A phenylalanine sits on a loop of our target, a STAS/SEC14 domain-containing protein from Bacteroidota, offering an aromatic ring just two residues from a charged arginine. Our starting design is a helical minibinder of 89 residues.

Target: MITIAENAQYSLKVDISKNRAFLKINGFWRNKEDIPGYLHDWDEAIHKLTKDFTLLTDATDMTIHPGDVRDVHSKAQEKIINAGVKKVAELHSKSVASMQLDGVSSESGMPKKNFNNKEEALKWLDA

Starting binder: SRERRLAYRVVKRLFRRRGIRSRRLFRRFLKPMLEIVDQALDEPRMTLGDVRYAVPMVLGHLIPPEDRRFFFRELMKLFRKVIRVRDRR

Backbone model:
Amino acid sequence: MITIAENAQYSLKVDISKNRAFLKINGFWRNKEDIPGYLHDWDEAIHKLTKDFTLLTDATDMTIHPGDVRDVHSKAQEKIINAGVKKVAELHSKSVASMQLDGVSSESGMPKKNFNNKEEALKWLDA
Amino acid sequence: SRERRLAYRVVKRLFRRRGIRSRRLFRRFLKPMLEIVDQALDEPRMTLGDVRYAVPMVLGHLIPPEDRRFFFRELMKLFRKVIRVRDRR
């Protein structure tokens, strides 16, 4: 497991042997200045991955991300899709988190499925 | 909390005033609504402007199009009160 970034707002890690990325989204991202390295960190993670990689996104602690943060999520999903992601499992517990990310994913076409259980999400990614 | 109970009563009133009787839709609306109330209370950086953006984004598709302007106006009154309560803490 390689740590690409880990801070108060997110963590992004890569397991090269599984060809898998792990994203954790935390709390309130008010604007782009809360997460200035996020898109660059995705570029670094993608560089360590190959086509048909899988992604686990833990959004269980995510709250409202207003303003231009929606555009940041859209750009990140565009990068992930262009890099050839095969499956994205997303964990959430809050309706506001799933509603926000579902909106972005319906526009981007990301191959995402929502879960409230990590073990089920990982099993689905392994299938 | 007192603010969550106020939000519940406001949402119930708005549904009644627009004749929206679906219990399922009410529960689907209420859950994310209360989550926004909690965030507005607990996040000192969250402004009324942020709420004005978030409410249509999160809740808009749960409200019939003809009722959206009415709902958003009334909800903004509620959130103005919620933020005043937070700021007095």
């Amino acid at each position: 497991m390689i740590t690409i970034a880990e801070n108060a707002q997110y963590s992004l890690k890569v397991d090269i042997s599984k060809n898998r990325a792990f994203l954790k989204i935390n709390g309130f991202w008010r604007n782009k200045e809360d997460i200035p390295g996020y898109l660059h960190d995705w570029d670094e993670a993608i560089h360590k991955l190959t086509k048909d990689f899988t992604l686990l996104t833990d959004a269980t602690d995510m709250t409202i991300h207003p303003g231009d943060v929606r555009d940041v999520h859209s750009k990140a999903q565009e990068k992930i899709i262009n890099a050839g992601v095969k499956k994205v499992a997303e964990l959430h517990s809050k309706s506001v988190a799933s509603m926000q990310l579902d909106g972005v994913s319906s526009e981007s076409g990301m191959p995402k499925k929502n879960f409230n259980n990590k073990e089920e999400a990982l099993k689905w990614l392994d299938a | 909390s007192r603010e969550r109970r106020l939000a519940y009563r406001v949402v119930k009133r708005l549904f009644r005033r627009r004749g929206i009787r679906s219990r399922r839709l009410f529960r689907r609306f209420l859950k994310p609504m209360l989550e926004i109330v909690d965030q507005a209370l607990d996040e000192p950086r969250m402004t009324l402007g942020d709420v004005r953006y978030a409410v249509p984004m999160v809740l808009g598709h749960l409200i019939p199009p003809e009722d959206r302007r009415f709902f958003f106006r009334e909800l903004m009154k509620l959130f103005r009160k919620v933020i005043r309560v937070r700021d007095r803490r």

Every structure and effect on binding here is computed, not measured. Each mutant is built on the current lead, initially the starting design, and compared with it.

## Mutant 1: R45A

The binder's loop residue Arg45 lies against the target's Phe28 and Arg30, hydrogen-bonds to their backbones and forms a salt bridge with Asp34. Set against the current lead, R45A shows inferior predicted binding. Alanine only grazes the target loop, and the salt bridge from binder Asp50 to target Arg30 also goes, so arginine probably supports a wider polar network.

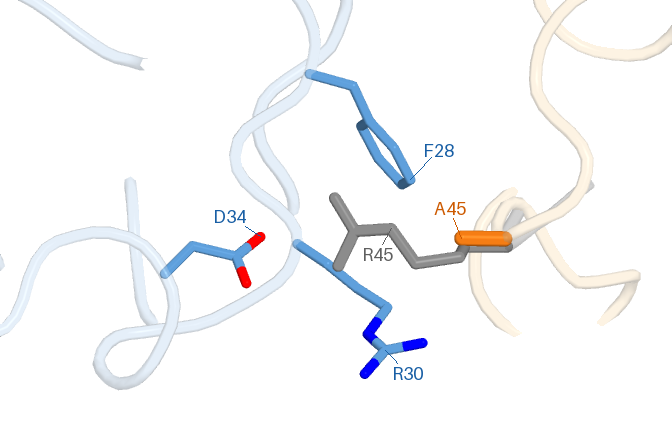
R45A, with the old side chain in gray, the new in orange, and target Phe28, Arg30 and Asp34 in blue. Throughout, dashed lines are the polar contacts of just the one model drawn; the text counts only contacts that most of the models share.

## Mutant 2: E43K

Glu43, in the same binder loop, rests on target Phe28. By the model's reckoning, E43K is a far weaker binder. No reliable bound arrangement emerges. Negative charge may suit the neighborhood of target Arg30, though the contacts don't establish this.

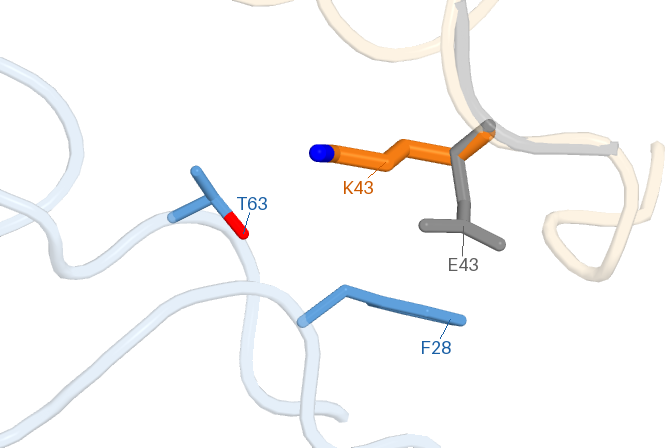
E43K beside target Phe28 and Thr63.

## Mutant 3: R45K

R45K keeps a positive charge where the binder meets target Phe28, Arg30 and Asp34. The edit weakens predicted affinity. Lysine makes neither the salt bridge nor the hydrogen bonds, suggesting that arginine's reach and flat guanidinium group matter beyond charge.

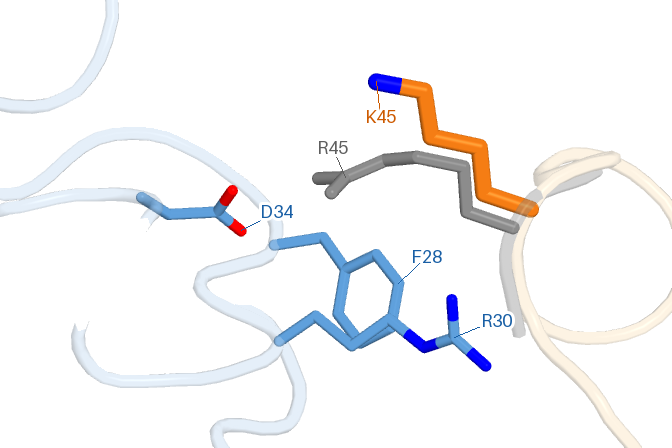
R45K with target Phe28, Arg30 and Asp34.

## Mutant 4: Q39K+A54G

Gln39, on the binder's second helix, hydrogen-bonds to target Thr63 and the backbone of Ile64, while Ala54, on its third, touches that isoleucine. With Q39K+A54G, the modelled bond with the target is weaker. Lysine loses those hydrogen bonds and glycine leaves Ile64; either loss could be responsible.

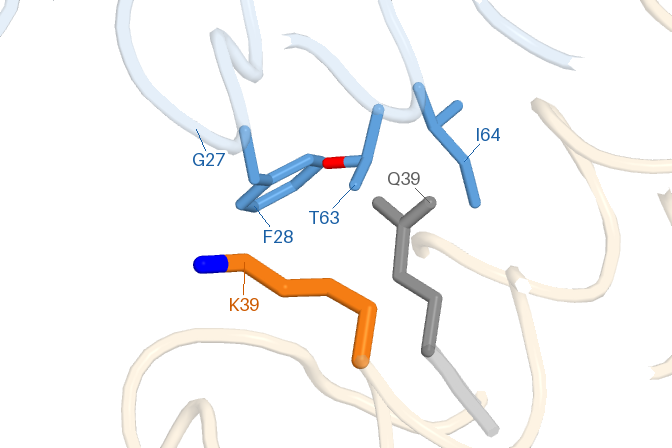
Q39K with target Gly27, Phe28, Thr63 and Ile64.

## Mutant 5: R28L

The binder's Arg28, on the second helix, only brushes target Met99. The computed call on R28L is no real difference. Leucine finds no lasting partner, as might be expected at the interface's edge, and is not kept.

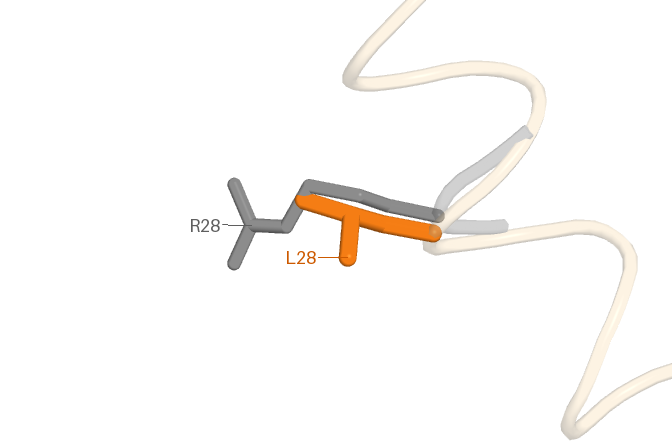
R28L, with no target residue near enough to draw.

## Mutant 6: R45L+D50Y

These edits replace two salt-bridging binder residues: Arg45, paired with target Asp34, and third-helix Asp50, paired with target Arg30. The mutant is predicted to associate far less readily. Both new side chains touch target Phe28, but nonpolar contact apparently cannot repay the lost charge pairs.

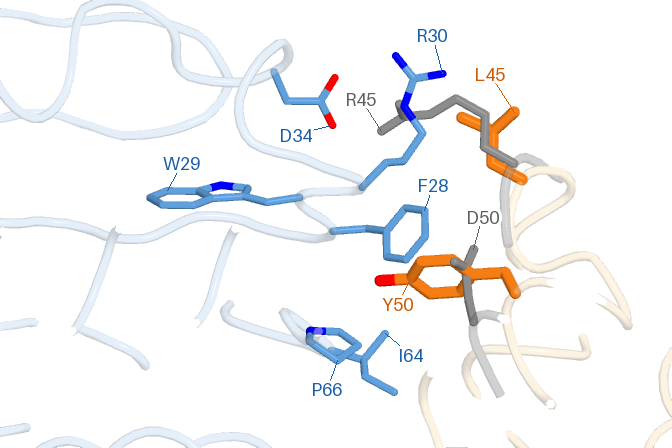
R45L+D50Y amid target Phe28, Arg30, Asp34 and Pro66.

## Mutant 7: P32A+M46F

Pro32, in the binder's second helix, touches target Ser95 and Met99, while its loop residue Met46 lies against target Phe28 and Ile64. Predicted binding of P32A+M46F is superior, making it the current lead. Phenylalanine keeps methionine's partners, and alanine only skims the target. A ring may fit that hydrophobic patch better, or removing proline may steady the helix; the two cannot be separated here.

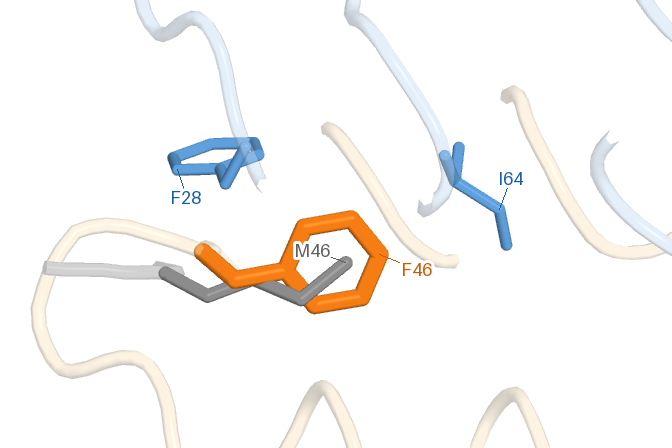
M46F with target Phe28 and Ile64.

## Mutant 8: D67N

Asp67, on the binder's fourth helix, has no stable contact with the target. The model rates D67N about as good a binder as the current lead. Asparagine likewise stays out of the interface, and the edit is dropped.

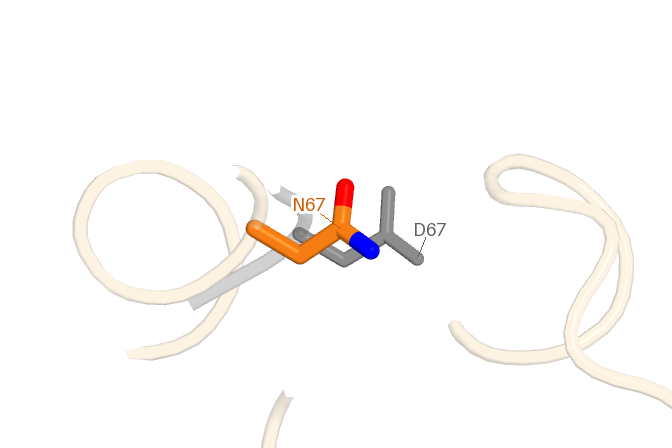
D67N, with no target residue in drawing range.

## Mutant 9: E43Y+F46W

Binder Glu43 and Phe46 both lean on target Phe28, with Phe46 also reaching Ile64. E43Y+F46W sharply weakens predicted affinity. The model cannot place the binder with confidence, perhaps because two larger side chains crowd the loop or because glutamate's charge is missed.

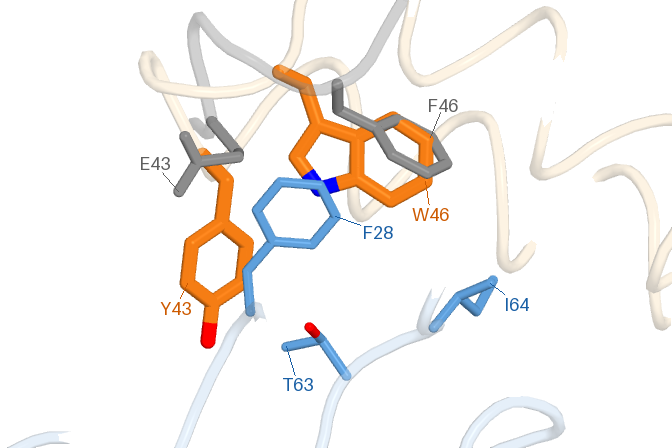
E43Y+F46W with target Phe28, Thr63 and Ile64.

## Mutant 10: F46V+Y53F

Binder Phe46 spans target Phe28 and Ile64, and Tyr53, on the binder's third helix, covers target Pro66 and Gly67. In F46V+Y53F, modelled binding is much weaker. The new phenylalanine keeps tyrosine's partners, but valine no longer reaches Ile64, and neither does binder Ile36. Uncovering that isoleucine is a plausible cause, though neither edit is tested alone.

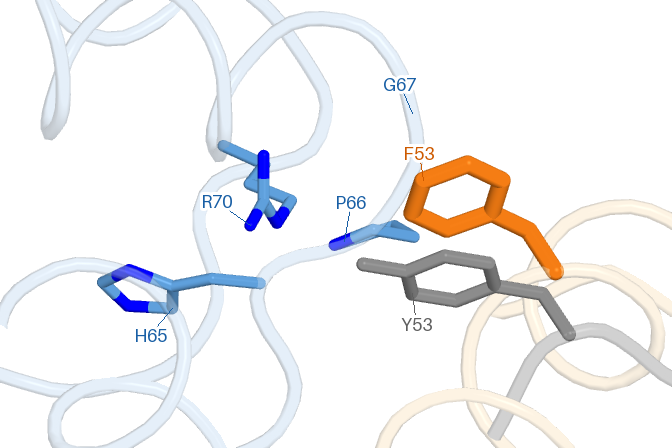
Y53F with target His65, Pro66, Gly67 and Arg70.

## Mutant 11: E43R+R45Q

In the binder loop, Glu43 touches target Phe28 while Arg45 holds target Arg30 and Asp34. The computed call on E43R+R45Q is far worse. No convincing complex forms, possibly because reversing one charge and removing another spoils the match between the loops.

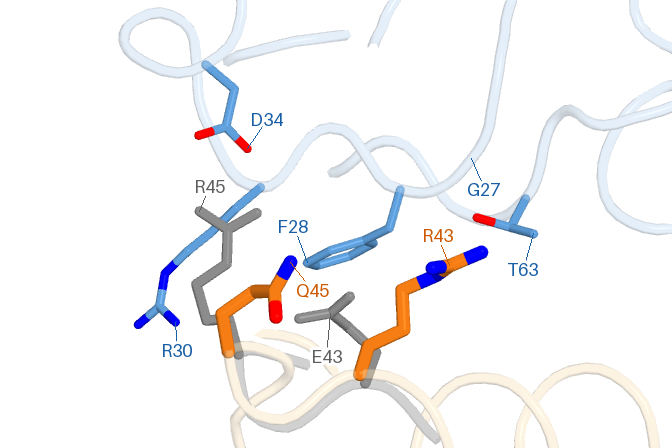
E43R+R45Q near target Phe28, Arg30 and Asp34.

## Mutant 12: R45K

Lysine again replaces binder Arg45, the partner of target Arg30 and Asp34, now with phenylalanine next door. This mutant is expected to associate much less readily than the current lead. The salt bridge and backbone hydrogen bond vanish again, so the carried edits apparently don't compensate.

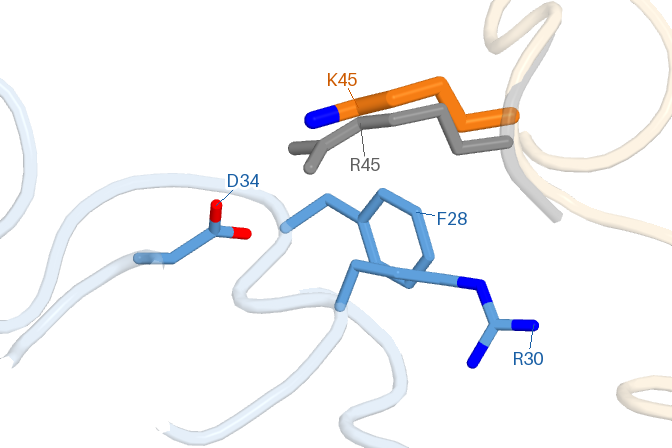
R45K beside target Phe28, Arg30 and Asp34.

## Mutant 13: E35Q+Q39N

On the binder's second helix, Glu35 hydrogen-bonds to the backbone of target Ser95 and Val96, and Gln39 to target Thr63 and Ile64. Against the current lead, E35Q+Q39N has far inferior predicted binding. Glutamine keeps the backbone bonds, while the shorter asparagine loses the one to Ile64. Charge may also count: Ser95 and Val96 begin a target helix, where exposed backbone NH groups welcome a carboxylate.

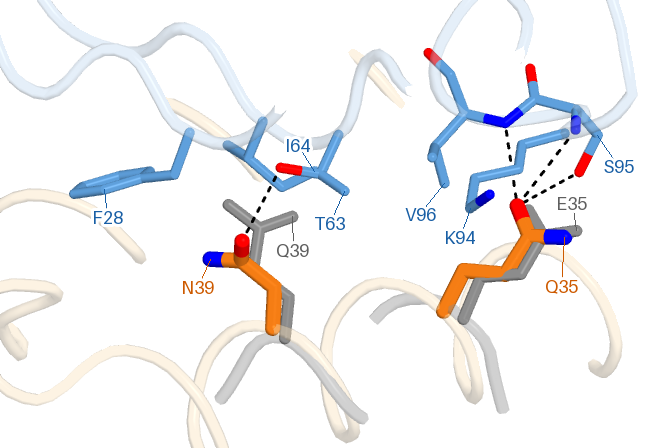
E35Q+Q39N with target Thr63, Ile64, Ser95 and Val96.

## Mutant 14: K12R

Lys12, on the binder's first helix, has no regular partner on the target. By the model's reckoning, K12R binds about as well as the current lead. Arginine finds no partner either, which likely explains the tie, and lysine stays.

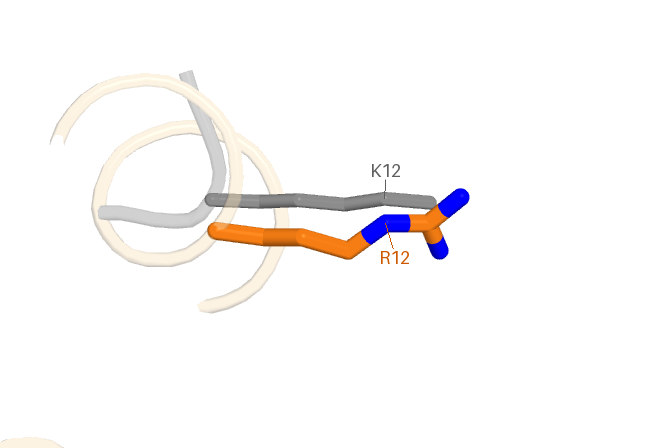
K12R, with no target residue close enough to show.

## Mutant 15: E35D+R45L

Binder Glu35 caps the target helix at Ser95 and Val96, and binder Arg45 pairs with target Asp34. E35D+R45L greatly weakens predicted affinity. The shorter aspartate misses the Val96 backbone, leucine cannot form a salt bridge, and binder Asp50 loses its own with target Arg30. Two polar anchors seem to suffer at once.

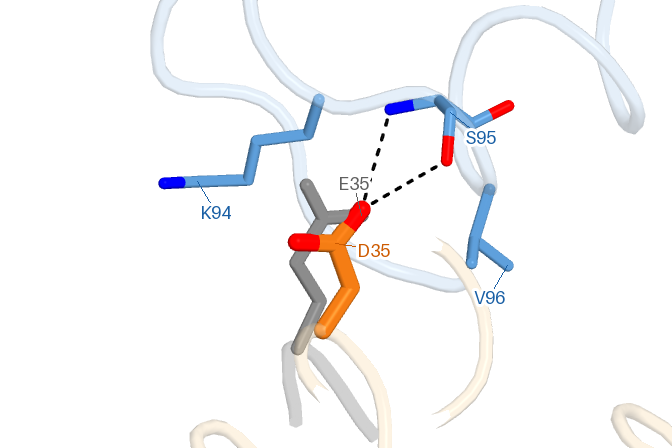
E35D with target Lys94, Ser95 and Val96.

## Mutant 16: R45Y+H61Y

Tyrosines replace binder Arg45, which holds target Arg30 and Asp34, and third-helix His61, which touches target Met99. The modelled bond with the target is stronger, and this mutant becomes the current lead. Binder Tyr45 still rests on Arg30 but gives up arginine's polar bonds, while Tyr61 adds a hydrogen bond to the Met99 backbone. That gain may outweigh a loss in the loop.

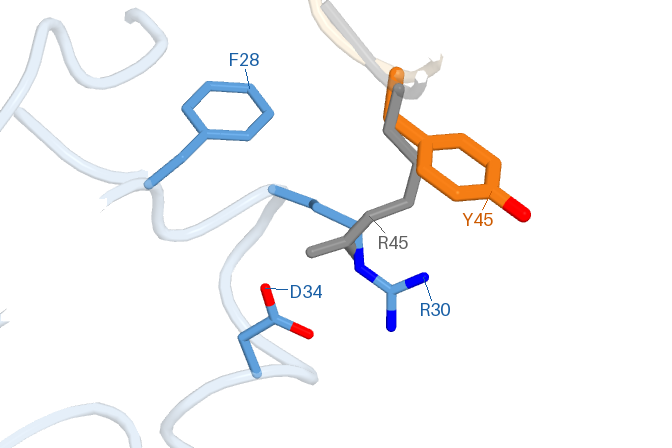
R45Y with target Phe28, Arg30 and Asp34.

## Mutant 17: E35W

Binder Glu35 nestles against target Lys94, Ser95 and Val96, hydrogen-bonding to the latter two. For E35W, the computed call is far worse. The binder has no dependable placement, probably because a bulky indole cannot cap the helix as a carboxylate does.

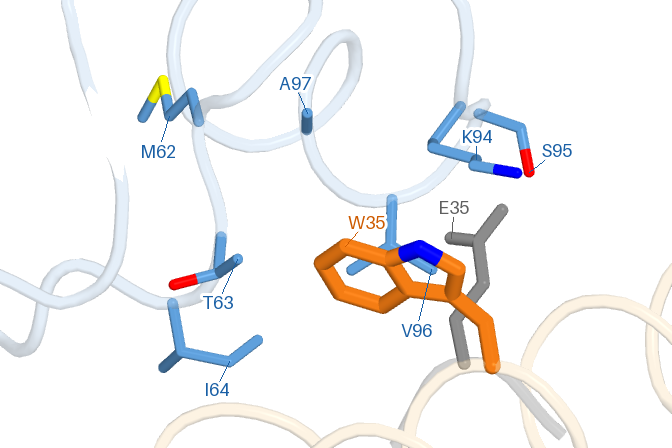
E35W among target residues including Lys94, Ser95 and Val96.

## Mutant 18: D50W+A54M

In the current lead, Asp50 only grazes target Phe28 and Pro66, and Ala54 touches target Ile64. D50W+A54M is predicted to associate far less readily. Tryptophan reaches target Pro66 and Gly67 and methionine meets Ile64, but binder Ile36 loses that isoleucine and binder Glu35 loosens its grip. The added bulk may displace the binder's second helix.

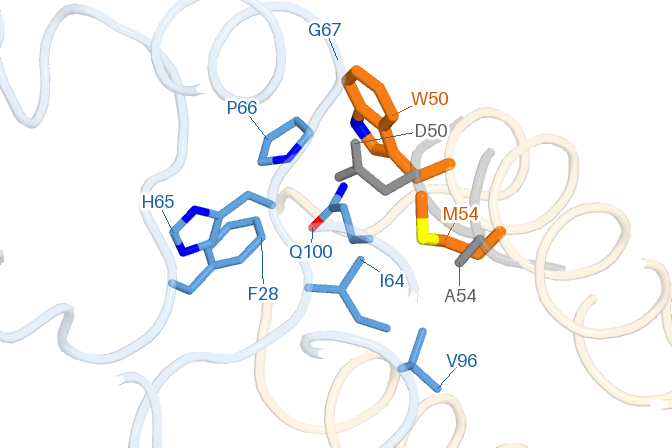
D50W+A54M with target Phe28, Ile64, Pro66 and Gly67.

## Mutant 19: Y45R

Y45R returns arginine to the binder loop, where tyrosine rests on target Arg30. Set against the current lead, its predicted binding is superior, and the edit is kept. The backbone hydrogen bond to Arg30 and salt bridge to target Asp34 return, as does binder Asp50's pairing with Arg30. Tyrosine thus appears to have been a cost here, leaving H61Y with the credit for mutant 16.

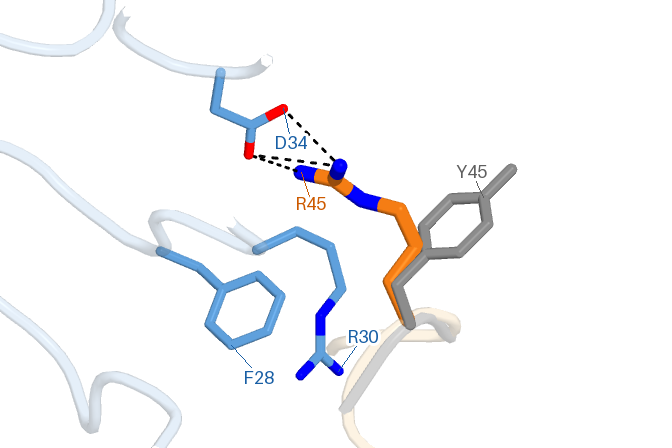
Y45R with target Phe28, Arg30 and Asp34.

## What the predictions favor

The best design overall is mutant 19, which carries P32A+M46F+H61Y. It is predicted to bind far better than the start, with a confidently modelled interface.

Final binder: SRERRLAYRVVKRLFRRRGIRSRRLFRRFLKAMLEIVDQALDEPRFTLGDVRYAVPMVLGYLIPPEDRRFFFRELMKLFRKVIRVRDRR

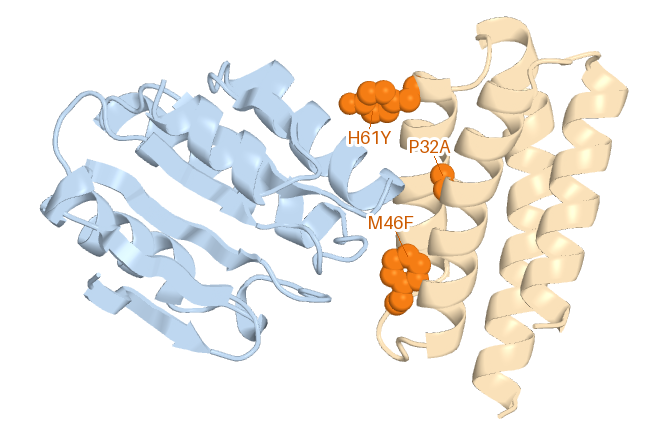
The final complex, with the target pale blue, the binder pale orange and the P32A+M46F+H61Y side chains as orange spheres.

The predictions favor polar anchors around a hydrophobic center. On the binder, arginine at 45 pairs with target Asp34, aspartate at 50 with target Arg30, and glutamate at 35 caps the target helix at Ser95 and Val96. Glutamine at 39 and tyrosine at 61 reach the target backbone at Ile64 and Met99, respectively. In the center, binder Phe46 covers target Phe28 and Ile64, flanked by the binder's Glu43 and Ile36, though its benefit is seen only together with P32A.

The predictions argue against replacing binder Arg45, even with lysine, against reversing the charge at 43, and against tryptophan at 35. Paired edits also warn, less conclusively, against shorter side chains at 35 and 39, valine or tryptophan at 46, and bulk at 50 and 54. The edits at binder positions 12, 28 and 67, at or beyond the interface's rim, make little predicted difference.